The starting design is a nanobody of 114 residues, and it has no clear way of sitting on its target, ribosome-binding factor A from an unclassified gammaproteobacterium. Every structure here, and every effect on binding, comes from a prediction model's assessment of the interface, with nothing measured.

Here is the target: MTNRIYKIQDLLHKEIAQLLLKDVNNPALDGFITISGVSVSKDLKNAEIFFTTLNTKKTKIEDELNKSKNFIKNELSKRVHLKRVPNLKFTYDKTSESSQRIDNIIKTFNASEKQ

And here is the starting nanobody: QVQLVESGGGLVQAEGSLRLSCLVSGDAFRVLSMGWYRQAPGKQREFVARIYLGGDTDYADSVRGRFTISKDNSKKTLYLQMGSLQPEDTAVYYCRLGEFSDYWGQGTQVTVSS

Backbone model:
Amino acid sequence: MTNRIYKIQDLLHKEIAQLLLKDVNNPALDGFITISGVSVSKDLKNAEIFFTTLNTKKTKIEDELNKSKNFIKNELSKRVHLKRVPNLKFTYDKTSESSQRIDNIIKTFNASEKQ
Amino acid sequence: QVQLVESGGGLVQAEGSLRLSCLVSGDAFRVLSMGWYRQAPGKQREFVARIYLGGDTDYADSVRGRFTISKDNSKKTLYLQMGSLQPEDTAVYYCRLGEFSDYWGQGTQVTVSS
Repeated sequence: MTNRIYKIQDLLHKEIAQLLLKDVNNPALDGFITISGVSVSKDLKNAEIFFTTLNTKKTKIEDELNKSKNFIKNELSKRVHLKRVPNLKFTYDKTSESSQRIDNIIKTFNASEKQ
Repeated sequence: QVQLVESGGGLVQAEGSLRLSCLVSGDAFRVLSMGWYRQAPGKQREFVARIYLGGDTDYADSVRGRFTISKDNSKKTLYLQMGSLQPEDTAVYYCRLGEFSDYWGQGTQVTVSS
């Protein structure tokens, strides 16, 4: 049961990232969407898909992804060998903001070490 | 390079119909959403309609029931079918890629006479 959940999470992560890269992300447009994690519920019916982006309009991107979630689910069903693809929910990964703070601390520490 | 070319505007009598087209260059057509906006003289540009990657649509209240947004992936073209046109619909109509980009077409004039 636990091993199956991790396998499904890894599969969804890979396949959603490939689908977004090929069919959604456009390098000519601002905002590149990266899948940072997948969490599947214990009953295997729901998946939360975490994403990051450099675009400042994170809330609008989250809304657009969720408006497209049924399309994305249907495309996954053609690509994965699962009896049932979980329902999807896209959520902006706030740890990218925390990573920015940590990077700033590292830069300050390095400057202090050169004393 | 991203290019958007609107066409299909013109002069039409009230209660008439027009169909606008927006041809999208290259790979830029594959985006999460595409939309139409309009700008009347002396007014700010306003939202008209949007279509999402999965086919869901959204409309401004002022056009709901009269306008239909659609797309043809094979022709890389976004459409706006406008029916029951009124003089208040007179504006320059613009297509846009997504809600979070600055990619706009040059616009096409729609003029509705009473």

We number each chain sequentially, without an antibody scheme, and make each replacement in the nanobody on the running best.

Our first candidate is F100T, in CDR3, and predicted affinity rises sharply. With phenylalanine there is no reliable pose to inspect. With threonine the nanobody settles, position 100 hydrogen-bonding to the target's N55 and resting against its K57 and K60. A small hydroxyl-bearing side chain plausibly suits this polar patch better than an aromatic ring. This becomes the running best.

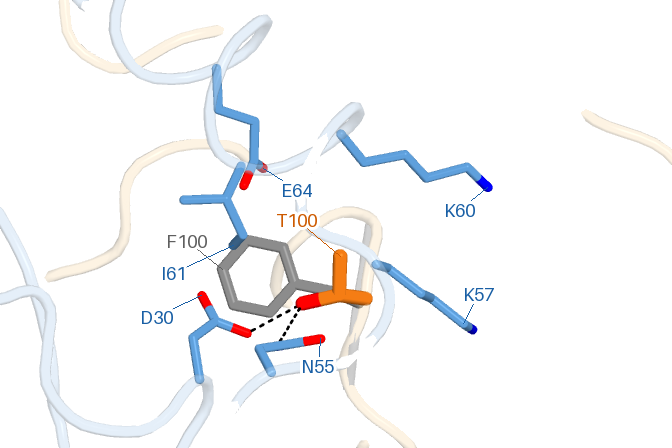
F100T near the target's N55, K57 and K60, with the old side chain gray, the new one orange and target residues blue. The close-ups each come from a single predicted structure, whose polar contacts are dashed; some don't hold up in repeat predictions, and the text doesn't count them.

L97F, also in CDR3, is superior by the score. Leucine lies against the target's L29, whereas phenylalanine only grazes it, so the benefit seems indirect. Over in CDR1, the binder's L32 gains a backbone hydrogen bond and packing with target V24, and its S33 meets target E64. Perhaps the ring repositions the loops. We keep it.

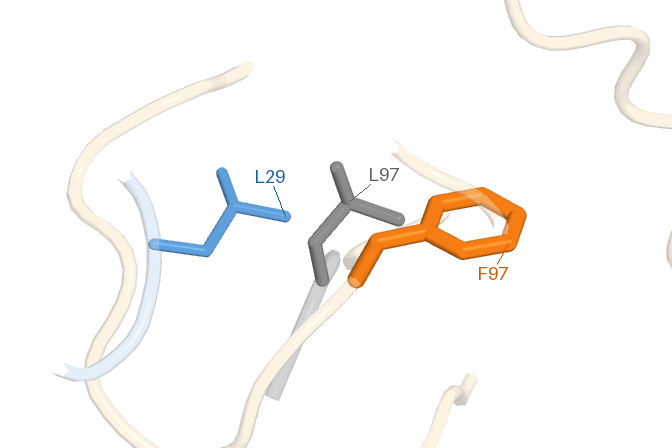
L97F beside the target's L29.

Next in CDR3 comes E99I, which is expected to reduce affinity greatly. The glutamate lies against the target's E64, despite their like charges, and its backbone hydrogen-bonds to target D30. Isoleucine touches target K60 and E64 but lacks that bond, and the binder's S33 loses its packing. A branched hydrocarbon may sit poorly among these charges.

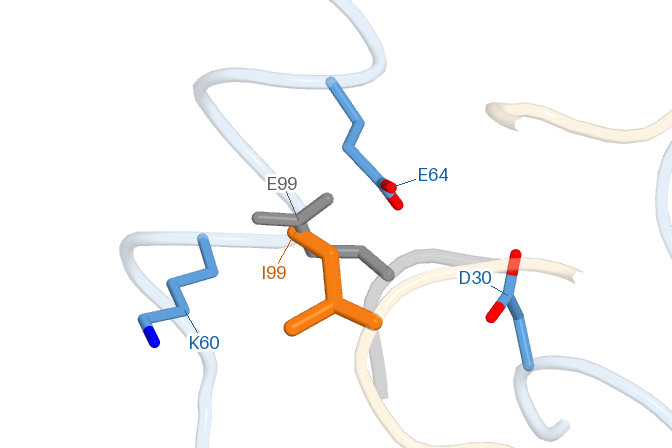
E99I with the target's D30, K60 and E64.

With S101G, two residues along, predicted affinity falls steeply. Serine rests on the target's L29, while glycine merely brushes target D30. The binder's T100 picks up target I61, but its L32 loses the bond to V24, and its S33 and Y52 come off E64. Added flexibility in CDR3 may unsettle the whole interface.

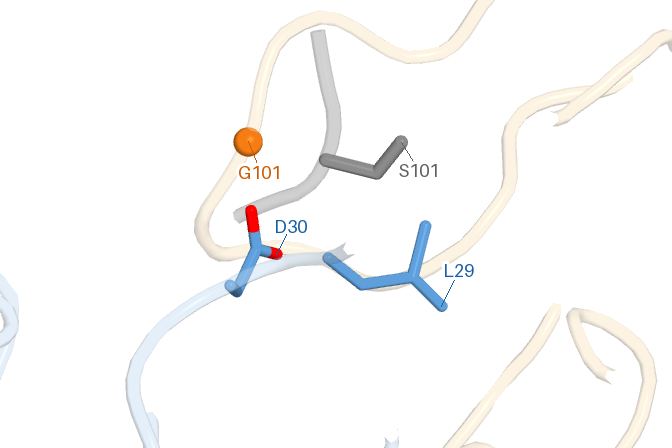
S101G near the target's L29 and D30.

Back at position 99, E99G is far inferior by the score. Where glutamate engages the target's D30 and E64, glycine leaves the model unable to place the nanobody with confidence. The bond to D30 uses only the binder's backbone, but the side chain probably helps hold that backbone in position.

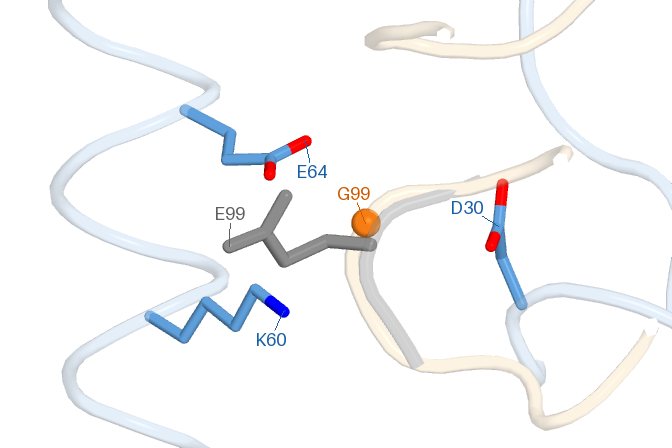
E99G with the target's D30, K60 and E64.

What about E99Q? It is expected to reduce affinity. Glutamine removes the like-charge pairing and even hydrogen-bonds to the target's E64. Yet the bond to target D30 goes, as do the L32 backbone bond and L53 packing that tie the binder to target V24, and the S33 contact with E64. Relieving an apparent repulsion need not help when the surrounding contacts shift.

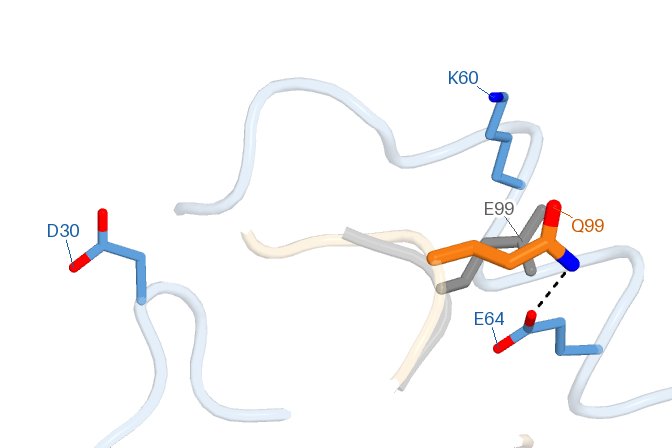
E99Q alongside the target's D30, K60 and E64.

We move to CDR2 for G54S, and predicted affinity falls. Glycine skims the target's helical S68 and F71, while serine makes a hydrogen bond to the backbone of target K67. That added bond does not explain a loss. Possibly this spot needs glycine's small size or backbone freedom.

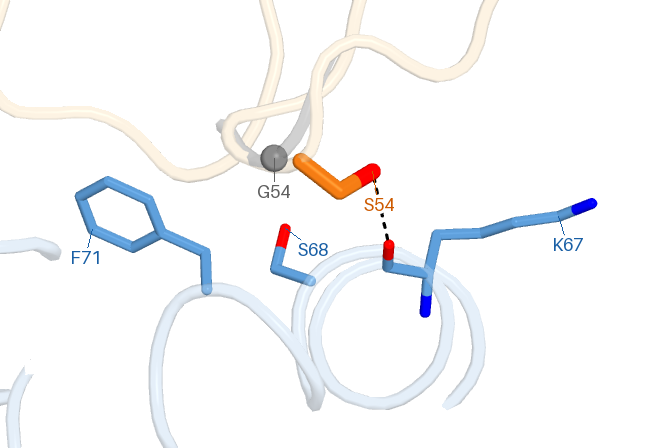
G54S by the target's K67, S68 and F71.

T100F restores the original CDR3 residue and is much inferior by the score. In the running best, threonine hydrogen-bonds to the target's D30 and N55. Phenylalanine spreads across target L29, N55, K57, I61 and E64, with a backbone bond to N55, but gives up D30. The binder also loses its bonds from D27 to target N26 and from L32 to V24. Broader packing apparently cannot replace that polar network.

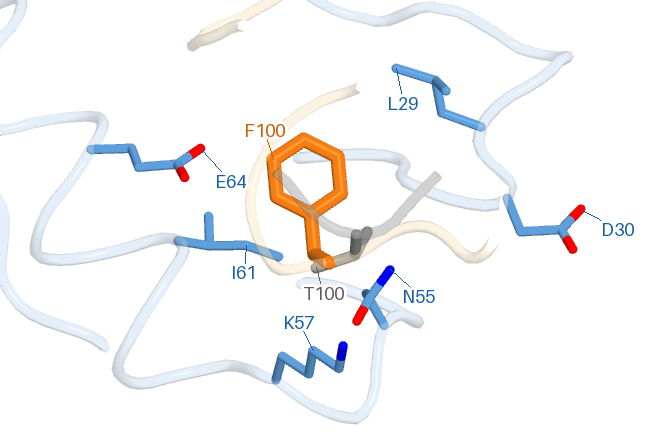
T100F among the target's L29, D30, N55, K57, I61 and E64.

G98L, in the middle of CDR3, is expected to reduce affinity substantially. Glycine is only lightly in touch with the target's D30 and E64, and leucine does no more than graze E64. The binder's T100 gains contacts, but its L32, S33 and L53 each lose one, suggesting that the bulk distorts the loop or displaces its neighbours.

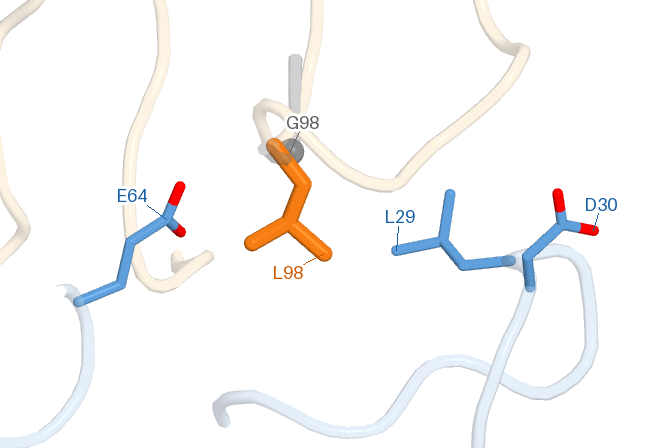
G98L near the target's L29, D30 and E64.

In CDR1 we try L32A, and predicted affinity falls a long way. Leucine nestles against the target's V24, E64 and L65 while pairing its backbone with V24. With alanine, no dependable pose remains. Leucine looks like a hydrophobic anchor between two helical segments, a gap too wide for a methyl group.

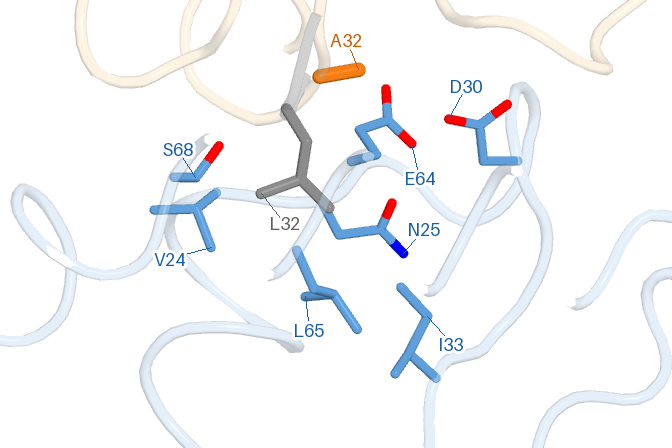
L32A laid onto the earlier design's pose, with the target's V24, E64 and L65.

Y103E, at the end of CDR3, scores as far inferior. Tyrosine covers the target's L29, whereas glutamate finds no lasting partner, as we might expect of a charge beside a leucine. The binder gains a salt bridge from D102 to target K57 and a backbone bond from E99 to target E64, but its L32, S33 and L53 all lose contacts.

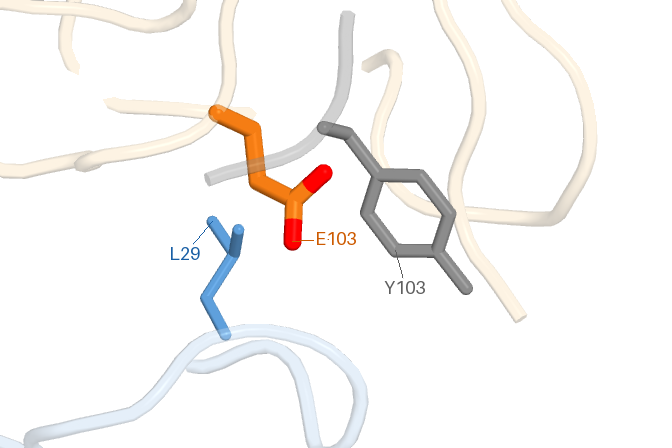
Y103E beside the target's L29.

L53I, in CDR2, is expected to enhance affinity. Both residues lie against the target's V24 and F71, so the contacts do not explain the gain. Isoleucine's earlier branch may fit this hydrophobic patch more snugly. The running best now carries F100T+L97F+L53I.

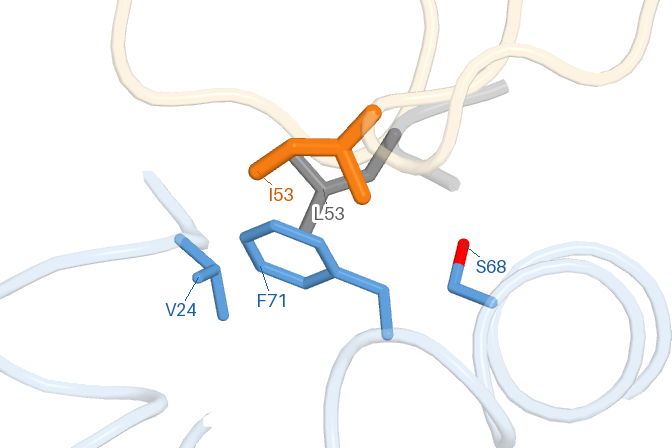
L53I with the target's V24, S68 and F71.

Next door we try G54V, and predicted affinity falls heavily. Glycine just reaches the target's F71, and with valine the pose becomes uncertain. Taken with the serine result, this suggests little tolerance for a side chain here.

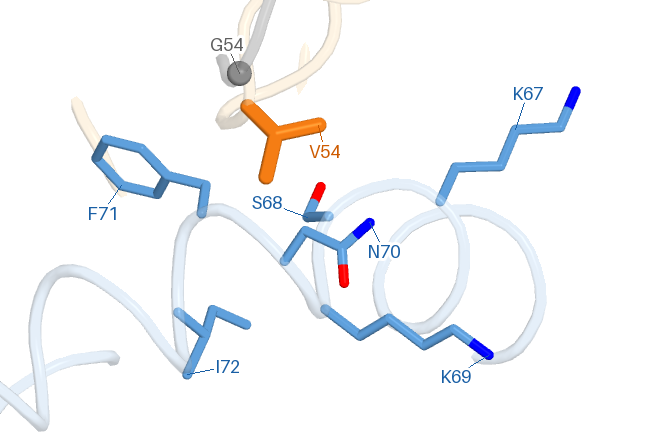
G54V by the target's K67, S68 and F71.

Y52N, also in CDR2, is expected to reduce affinity severely. Tyrosine leans on the target's E64 and K67, whose side-chain stems can support a ring. Asparagine yields no trustworthy pose, perhaps because it is too short to cover them.

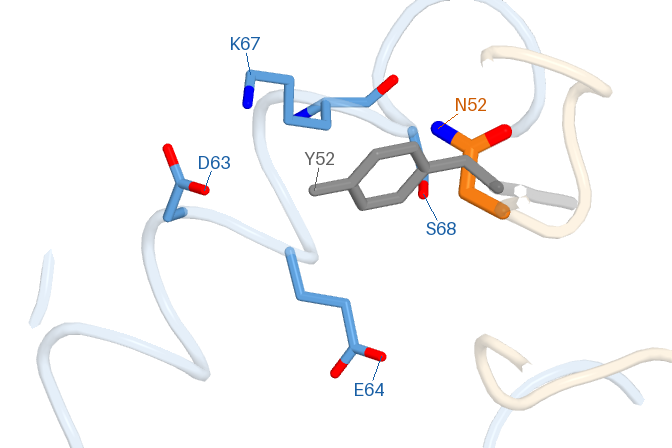
Y52N laid onto the earlier design's pose, near the target's E64 and K67.

Y52W, at the same position, is far inferior by the score. Tryptophan keeps an aromatic face to offer the target's E64 and K67, yet the model again cannot settle on a pose. With both a smaller and a larger residue faring badly, tyrosine's particular shape or hydroxyl seems to matter.

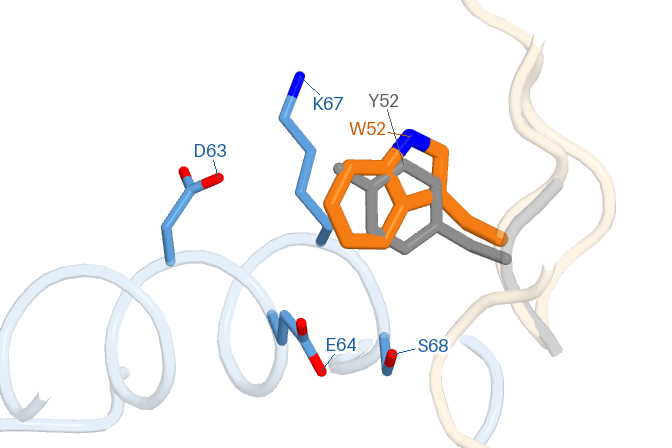
Y52W near the target's D63, E64, K67 and S68.

We revisit T100F, now with I53 present, and predicted affinity falls sharply. The ring contacts the target's L29, K57, I61 and E64, but threonine's bonds to D30 and N55 vanish. Although the binder's D102 gains a salt bridge to K57, its D27 and R30 lose bonds to target N26 and L21. The preference for threonine holds in this background too.

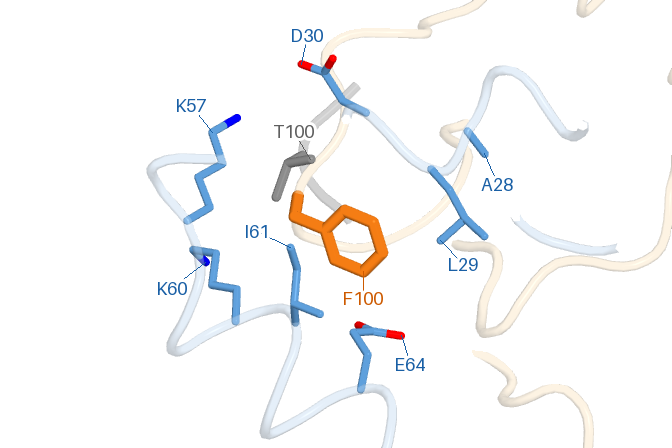
T100F among the target's L29, D30, K57, I61 and E64.

T100V is expected to reduce affinity greatly. Valine has nearly threonine's shape, with a methyl in place of the hydroxyl. It touches the target's D30, N55, K57 and I61 but hydrogen-bonds to none, and the binder's R30 and E99 each shed a contact. This is our cleanest indication that the hydroxyl matters, beyond small size.

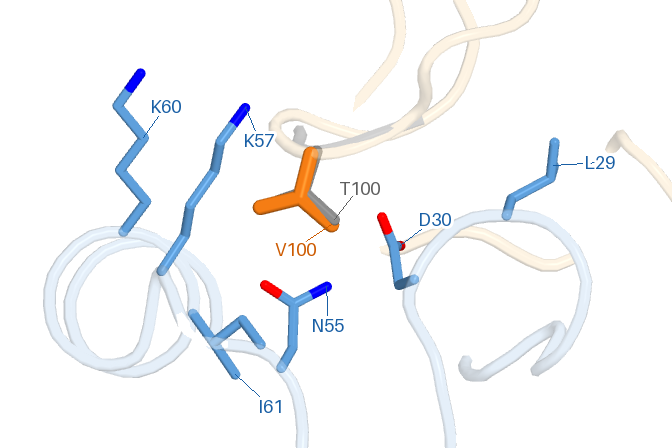
V100 replacing T100 near the target's D30, N55, K57 and I61.

With R30F, in CDR1, the candidate is much inferior by the score. Arginine runs along the target's K22 through N25, hydrogen-bonding to the backbone of L21 and N25 and pairing its own backbone with N26. Phenylalanine only skims target D23 and V24. The binder's I53 gains target S68, but its D27, V31 and L32 lose contacts. A ring offers no donors for exposed backbone carbonyls, which likely explains the loss.

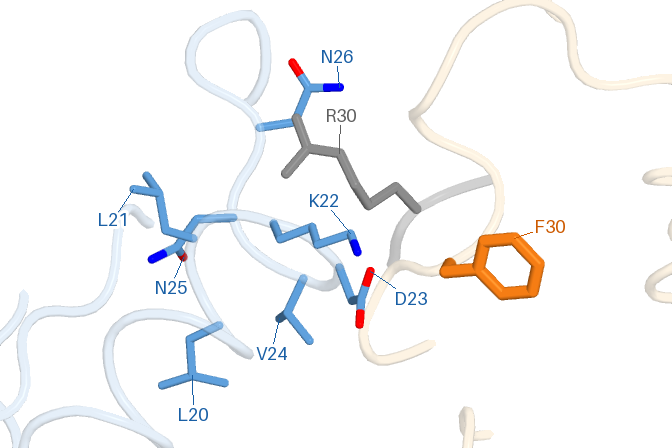
R30F along the target's L21 through N26.

The best design overall is therefore F100T+L97F+L53I. It is far superior to the start by the score, and its predicted interface is moderately confident.

Its sequence is: QVQLVESGGGLVQAEGSLRLSCLVSGDAFRVLSMGWYRQAPGKQREFVARIYIGGDTDYADSVRGRFTISKDNSKKTLYLQMGSLQPEDTAVYYCRFGETSDYWGQGTQVTVSS

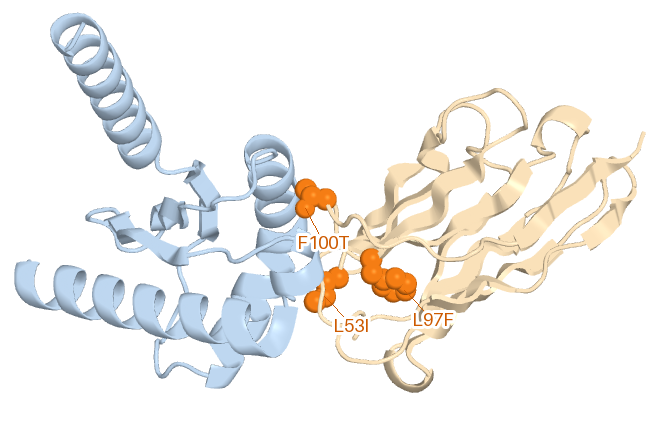
The final complex, with the target pale blue, the binder pale orange and side chains that differ from the start as orange spheres.

So what does this target want from a binder? The predictions favor a small hydroxyl-bearing residue, threonine, at binder position 100, bonding to target D30 and N55. In CDR1 they favor R30, whose long side chain reaches the target's backbone, and L32, lodged against target V24 and L65. In CDR2 they favor I53 on the hydrophobic V24 and F71 of the target, and Y52 across its E64 and K67. The binder's S101 and Y103 cover target L29, while its F97 seems to help indirectly.

The predictions also favor keeping glycine at binder positions 54 and 98, and glutamate at 99 despite the like charge nearby. They argue against hydrophobic replacements at 30, 99 and 100, trimming 32 or 101, resizing 52, and putting an acid at 103. Above all, they favor preserving the binder's L32 backbone bond to target V24, since many inferior candidates lose it even while gaining contacts elsewhere.